Designing a minibinder for NikR

Our target is the nickel-responsive transcriptional regulator NikR from Methanobacterium spitsbergense.

Target sequence: MSLPTKLLNKFDNMLGDRRYRSRSNGVQDAMKNYIEQYESINEIKGEEVGTIFILYDHHSRVLENIICIQNEYHMYINSVMHTHVTDNQSLEVIIVKGDIKYITNISDKLMGLNGVEEVKLTTILIDSK

Starting minibinder: GLELEIEKIGKNLYLAIVRILFPDGRVYEANTPVPGDDDDDDDEDYAYKFKRFPNFNDSAATIARLKRKLDDAKTLKEVIDIVKEFAQ

In silico complex, binder last:
């Protein structure tokens, strides 16, 4: 497996700070944590409410594609806040509510768009009983 | 529909709130603090400004153009002119 040198150097430095004895152990733990986060989402029952943060290059023509995805999933979207963050970047904050499966699909589709730089999904379970 | 709300938040500083109200119930909102045009005589006129434009074309292409123009706007007058352009 080949990784960018700068990324690998940062990872190795963190491993030293976090008391890992080997890179292999650090990678294994990182992969376990990533998988556990994914599995935790799939275990959540009931409706979720949350946010999807989208950072994108507003000089790119990606915004129309973002809006098309929002239109496709309109039943899970309550509101969208838009703001200009830097000379080249804009942020959209999407308030979502519904089945976590579809909310996750929105996040995944947005992440796949050219011109989207980062997508972060955060949810809270409403009917936790 | 398209809404423009203007709130004075300081001396020669306004919060321009542009909302898109979709038939499906979604609300898009863009909040932009912008200076006025170096003319202080109009400050009170903007304290209560609220305008609704029911004939707004809410296609994805139109919304994308609107947001791009709003991102480039540097004054309250520019925001108002942009909203009027799209509010036919």
């Amino acid at each position: 497996m080949s990784l960018p040198t700068k990324l690998l150097n940062k990872f190795d430095n963190m491993l030293g700070d976090r008391r890992y004895r080997s890179r292999s152990n650090g990678v294994q733990d990182a992969m376990k944590n990533y998988i556990e986060q994914y599995e935790s989402i799939n275990e959540i029952k009931g409706e979720e409410v949350g946010t999807i943060f989208i950072l994108y290059d507003h000089h790119s023509r990606v915004l129309e594609n973002i809006i098309c995805i929002q239109n496709e999933y309109h039943m899970y979207i309550n509101s969208v806040m838009h703001t200009h963050v830097t000379d080249n970047q804009s942020l959209e904050v999407i308030i979502v509510k519904g089945d976590i499966k579809y909310i996750t699909n929105i996040s995944d589709k947005l992440m796949g768009l050219n011109g989207v730089e980062e997508v972060k999904l955060t949810t809270i379970l409403i009917d936790s009983k | 529909g398209l809404e423009l709300e203007i709130e004075k938040i300081g001396k020669n500083l306004y919060l321009a709130i542009v909302r898109i109200l979709f038939p499906d119930g979604r609300v898009y909102e863009a909040n932009t603090p912008v200076p006025g045009d170096d003319d202080d005589d109009d400050d009170e006129d903007y304290a209560y400004k609220f305008k609704r434009f029911p004939n707004f074309n809410d296609s994805a292409a139109t919304i994308a153009r609107l947001k791009r123009k709003l991102d480039d706007a540097k004054t309250l007058k520019e925001v108002i002119d942009i909203v009027k352009e799209f509010a036919q």

Every structure and binding outcome here is a computed prediction, with no experiment behind it.

We begin with binder tyrosine 28 to glutamate, which in this model appears to leave the binder worse at binding NikR. Tyr28 sits on the binder's third strand and rests against target Val80. The variant has no reliable docked arrangement, so we can only infer that a charged carboxylate is a poor substitute for an aromatic ring beside valine. The starting design remains our baseline, the design each variant is built on and compared with.

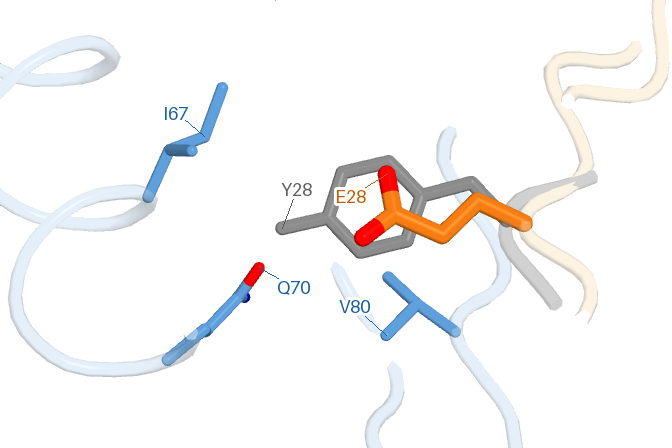
Binder tyrosine 28 to glutamate near target Ile67, Gln70 and Val80, with the old side chain gray, the new one orange and target residues blue. Dashes in these pictures mark polar contacts in a single prediction; some don't hold up in repeat predictions, and the text doesn't count them.

Here's what arginine 26 to glutamate, on the same strand, does: it lowers predicted affinity. Binder Arg26 hydrogen bonds to the target's Gln70 backbone and Asn71, and lies against Asn71, His74 and Ile77. Glutamate is shorter and cannot donate those hydrogen bonds, which may be why the model cannot place this variant with confidence.

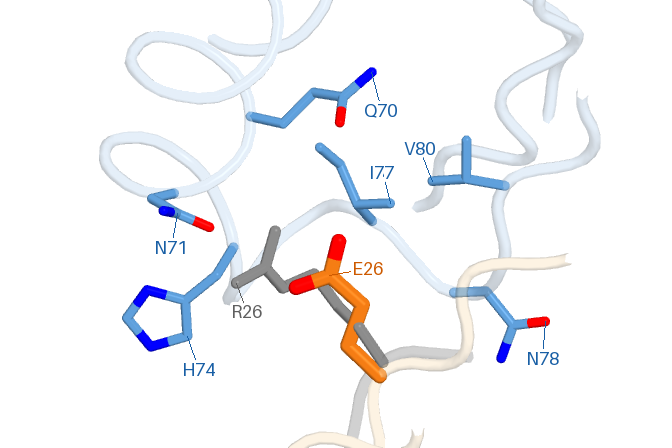
Binder arginine 26 to glutamate, with target Gln70, Asn71, His74 and Ile77.

With aspartate 71 to glutamate, in the binder's first helix, the predicted complex is likely looser than the baseline's. Asp71 leans on target His84 and hydrogen bonds to target Ser90. The variant's docking is uncertain, but since the charge is unchanged, the extra methylene may carry the carboxylate past its partner.

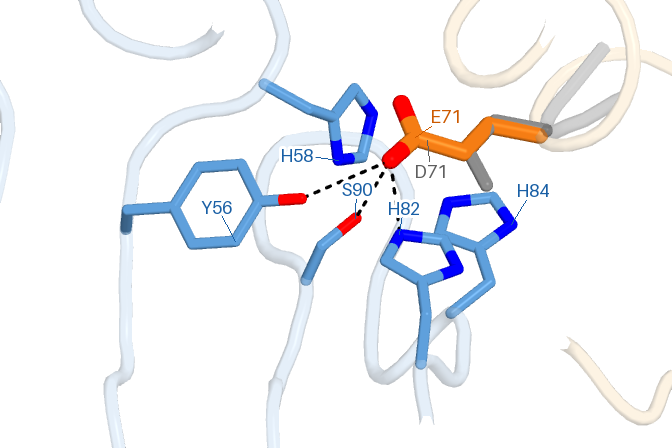
Binder aspartate 71 to glutamate, with target His82, His84 and Ser90.

Next comes alanine 64 to tryptophan, computed to be probably looser than the baseline. This helical alanine tucks its methyl group against the target's Leu63 and Glu64. No dependable complex emerges with tryptophan, and a reasonable reading is that the large indole finds too little room.

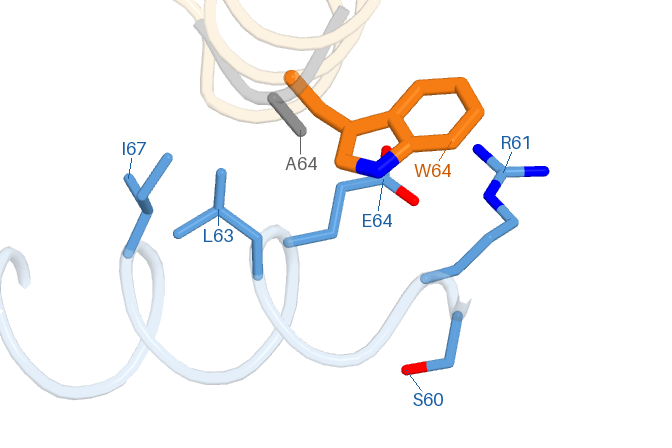
Binder alanine 64 to tryptophan, with target Arg61, Leu63, Glu64 and Ile67.

With aspartate 24 to asparagine in place, the binder plausibly binds worse, according to the prediction. Asp24 is in a binder loop, touching target His74. Asparagine keeps the shape and removes the charge, and the docking becomes unclear. The charge may matter, though that contact alone does not tell us why.

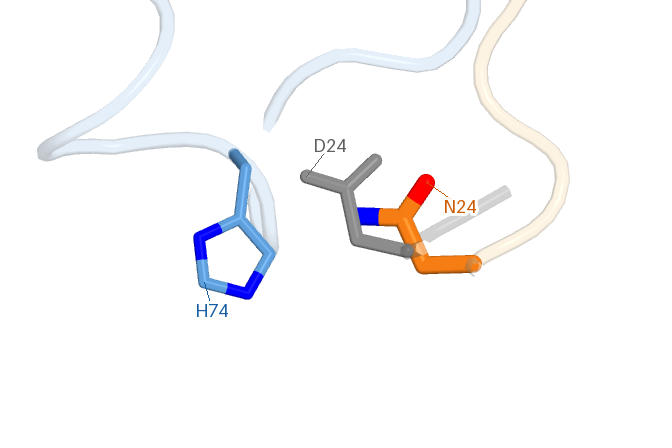
Binder aspartate 24 to asparagine, beside target His74.

In the model, arginine 26 to threonine appears to weaken binding, and it gives no trustworthy complex. Threonine suits a strand and can hydrogen bond, but it is probably too short to reach target Gln70 and Asn71 as arginine does. So the trouble at this position seems to go beyond introducing a negative charge.

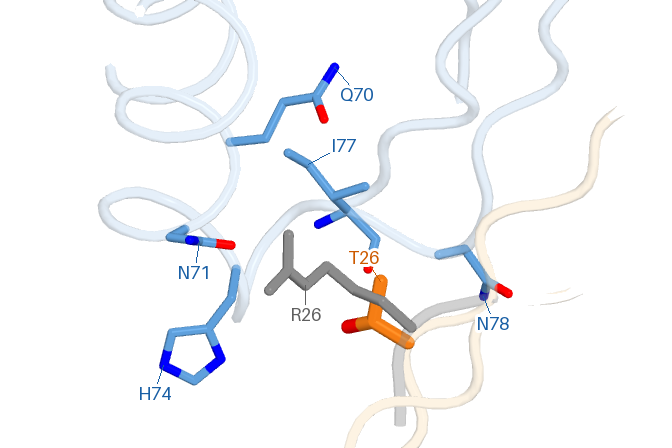
Binder arginine 26 to threonine, laid onto the earlier design's pose, with target Gln70, Asn71, His74 and Ile77.

What does glutamate 29 to aspartate do? It lowers predicted affinity. Binder Glu29 pairs with the target's strand through backbone hydrogen bonds to Val80 and His82. Aspartate has the same backbone atoms, yet the variant finds no convincing placement. Aspartate is less comfortable in a strand, so it may unsettle the pairing indirectly.

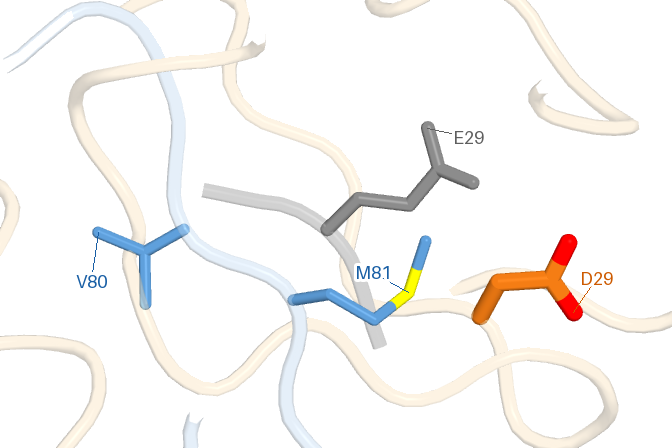
Binder glutamate 29 to aspartate, laid onto the earlier design's pose, with target Val80 and Met81.

The modelled complex bearing glutamate 29 to arginine is likely looser than the baseline's, again with uncertain docking. Arginine tolerates strands well, so strand preference cannot account for both mutations. Glutamate's combination of length and charge may be what counts, but backbone bonds to target Val80 and His82 do not explain that.

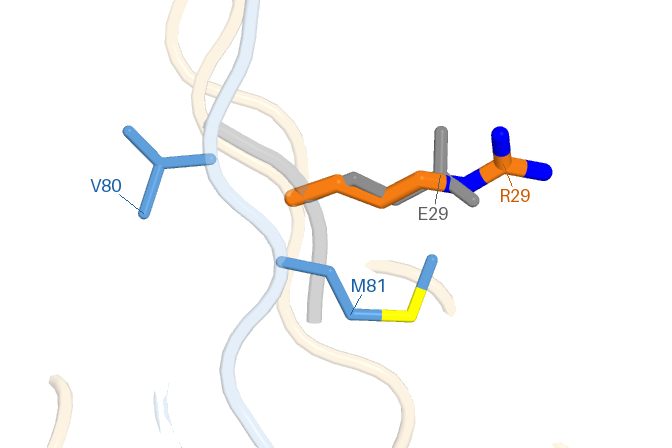
Binder glutamate 29 to arginine, with target Val80 and Met81.

Back on the helix, we have isoleucine 63 to phenylalanine, probably looser than the baseline by prediction. Binder Ile63 makes a hydrophobic contact with target Ile67. Phenylalanine is hydrophobic too, but gives no reliable complex, which suggests that shape matters and a broad, flat ring fits poorly.

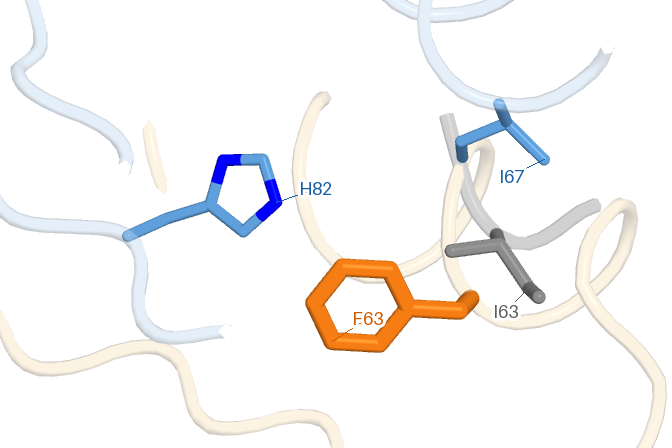
Binder isoleucine 63 to phenylalanine, with target Ile67 and His82.

Put in arginine 26 to valine, and the modelled binder plausibly binds worse, with no well-defined docking. Valine favors strands but offers neither side-chain hydrogen bonds nor much reach toward target Asn71, His74 and Ile77. Together with glutamate and threonine, it points to a need for a long side chain that donates hydrogen bonds.

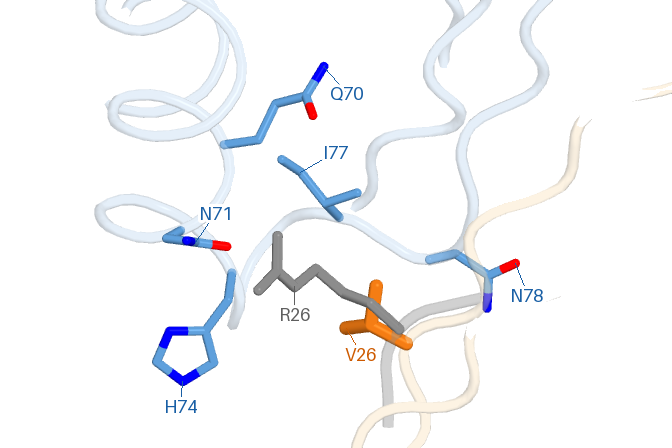
Binder arginine 26 to valine, with target Gln70, Asn71, His74 and Ile77.

In this model, glycine 25 to arginine appears to leave the binder worse at binding. Gly25, at the start of the third strand, only grazes target Asn78, and the variant cannot be placed with confidence. So faint a contact explains little; perhaps the backbone needs glycine's flexibility as it leaves the loop. Our baseline is still the starting design.

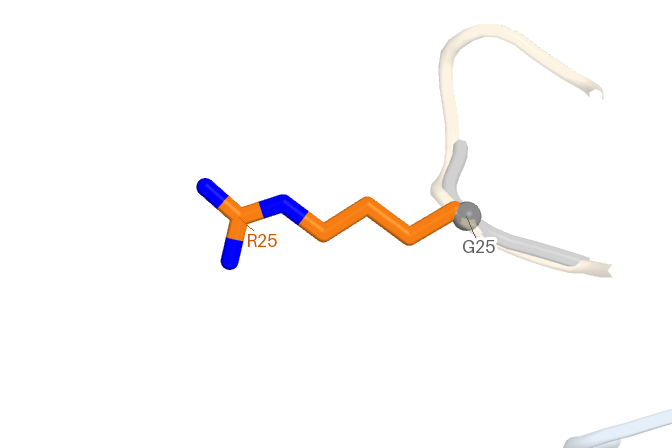
Binder glycine 25 to arginine, with no target residue close enough to be drawn.

Here's what arginine 68 to glutamate does: it raises predicted affinity. In the binder's helix, Arg68 puts a positive charge close to the target's positively charged Arg61. Glu68 has no persistent contact with the target, so the gain probably comes from removing repulsion. Elsewhere, binder Tyr28 now settles against target Ile67. We carry this mutation forward in a new baseline.

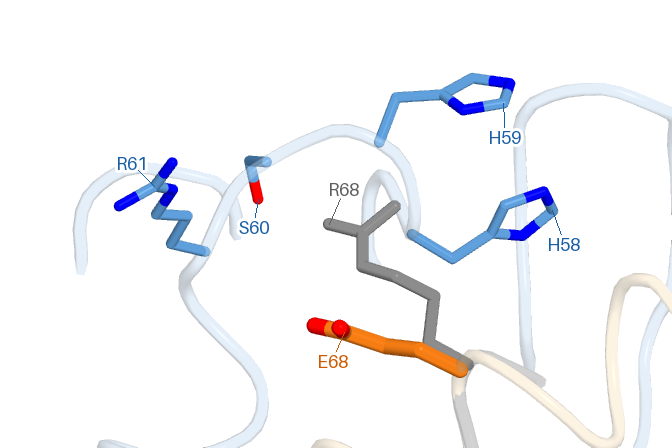
Binder arginine 68 to glutamate, with target His58, His59, Ser60 and Arg61.

With lysine 67 to phenylalanine added, the predicted complex is likely far tighter than the baseline's. Binder Lys67 lies against target Leu63 and His82. Its salt bridge to target Glu92, seen in the starting design, is already absent from this baseline. Phe67 keeps just the His82 contact, while binder Tyr28 also comes against His82 and binder Asp71 regains its hydrogen bond to target Ser90. A rigid, uncharged ring may suit the histidine better than a flexible lysine and help its neighbors seat. The baseline now carries both Glu68 and Phe67.

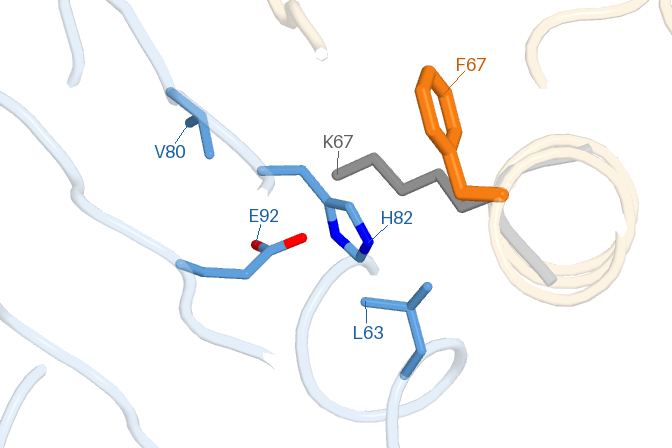
Binder lysine 67 to phenylalanine, with target Leu63, Val80, His82 and Glu92.

Now take alanine 60 to lysine, computed to be probably far looser than the baseline. On the binder's helix, Ala60 fits against target Ile67 and Cys68. Lysine keeps those contacts and reaches target Glu64 as well, which sounds attractive. But binder Tyr28 loses its packing on target Ile67 and His82 and its hydrogen bond to Glu92, and instead touches and hydrogen bonds to Gln70. The longer side chain seems to shift the interface at the tyrosine's expense, so we keep alanine.

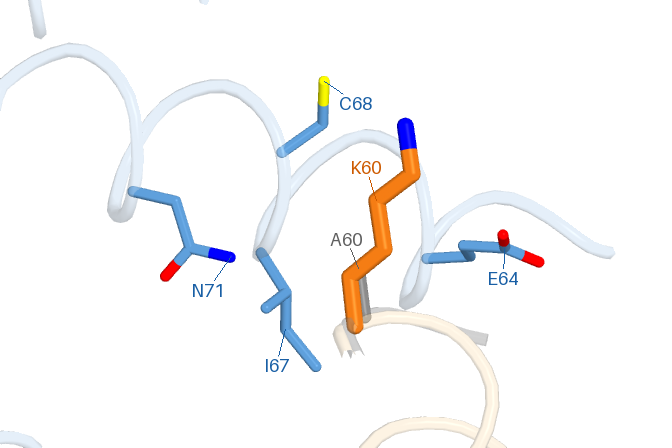
Binder alanine 60 to lysine, with target Glu64, Ile67, Cys68 and Asn71.

With alanine 64 to tyrosine in place, the binder plausibly binds worse in the prediction. The tyrosine still meets target Glu64 but trades Leu63 for Arg61, and binder Asp71 loses its hydrogen bond to target Ser90. As with tryptophan, the likely problem is bulk where the helix needs to sit close. Alanine stays.

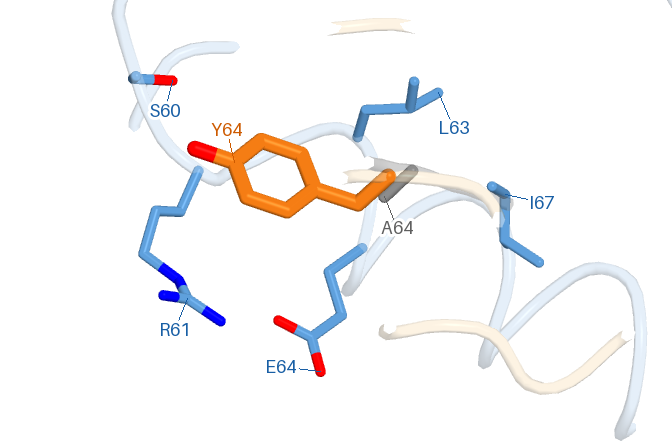
Binder alanine 64 to tyrosine, with target Arg61, Leu63, Glu64 and Ile67.

In this model, arginine 65 to glutamate appears to leave binding no better or worse. Neither side chain at this helix position holds a lasting contact with the target. Binder Asp71 picks up packing and a hydrogen bond with target His58, without a clear benefit. Unlike Arg68, Arg65 shows no nearby like charge on the target to escape, and the baseline stays as it is.

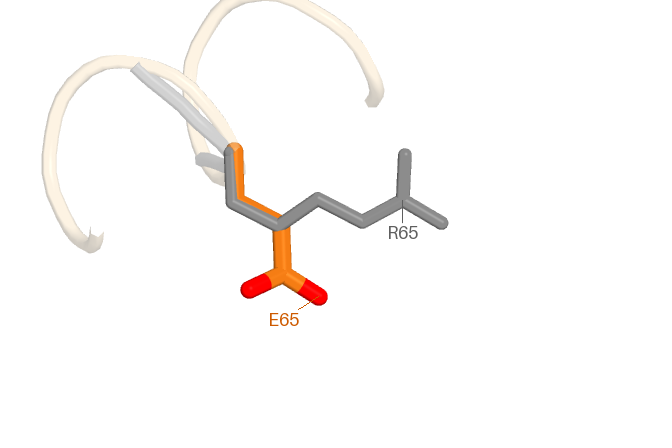
Binder arginine 65 to glutamate, with no target residue close enough to be drawn.

And what does valine 27 to isoleucine do? It leaves predicted affinity about the same. Both residues make backbone hydrogen bonds from the binder's third strand to target Asn78 and Val80. Both are branched and strand-friendly, which probably explains why the pairing survives. We keep valine.

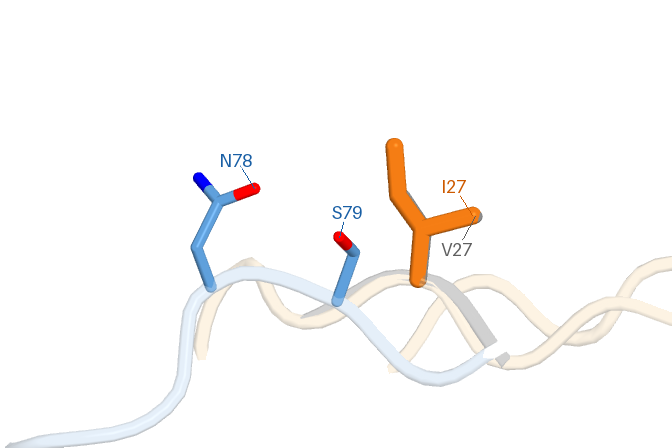
Binder valine 27 to isoleucine, with target Asn78 and Ser79.

The best design overall therefore carries arginine 68 to glutamate and lysine 67 to phenylalanine. It is predicted to bind far better than the starting design, with a confidently modelled interface.

Final minibinder: GLELEIEKIGKNLYLAIVRILFPDGRVYEANTPVPGDDDDDDDEDYAYKFKRFPNFNDSAATIARLFEKLDDAKTLKEVIDIVKEFAQ

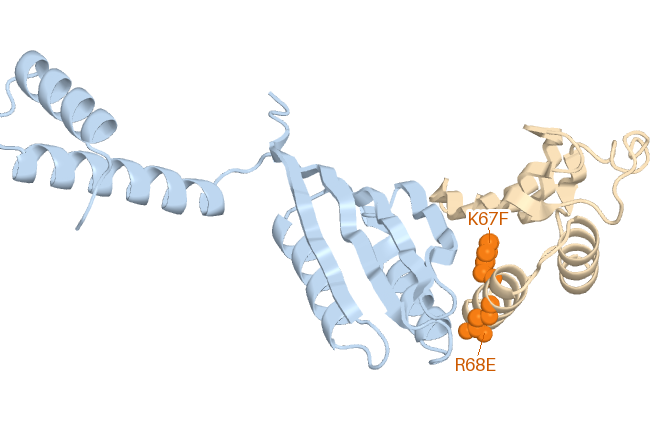
The whole final complex, with the target pale blue, the binder pale orange and the side chains that differ from the start as orange spheres.

So what does this target want? The predictions favor a binder strand paired with the target's Asn78, Val80 and His82 through the backbones of positions 27 and 29. Valine or isoleucine serves at 27, while 29 prefers glutamate, which also touches target Met81. Between them, they favor an aromatic Tyr28, which packs on target Ile67, Val80, His82 and Glu92 and hydrogen bonds to the last two. They also favor the long, hydrogen-bonding Arg26 along target Asn71, His74 and Ile77, with Asp24 and Gly25 left intact.

On the binder's helix, the predictions favor small alanines at 60 and 64, isoleucine at 63 against target Ile67, and phenylalanine at 67 against target His82. Position 71 prefers a short aspartate, hydrogen bonded to target His82 and Ser90. They disfavor a positive charge at 68 near target Arg61, shorter side chains at 26, and extra bulk at 60, 63 or 64, even when the bigger residue reaches new neighbors.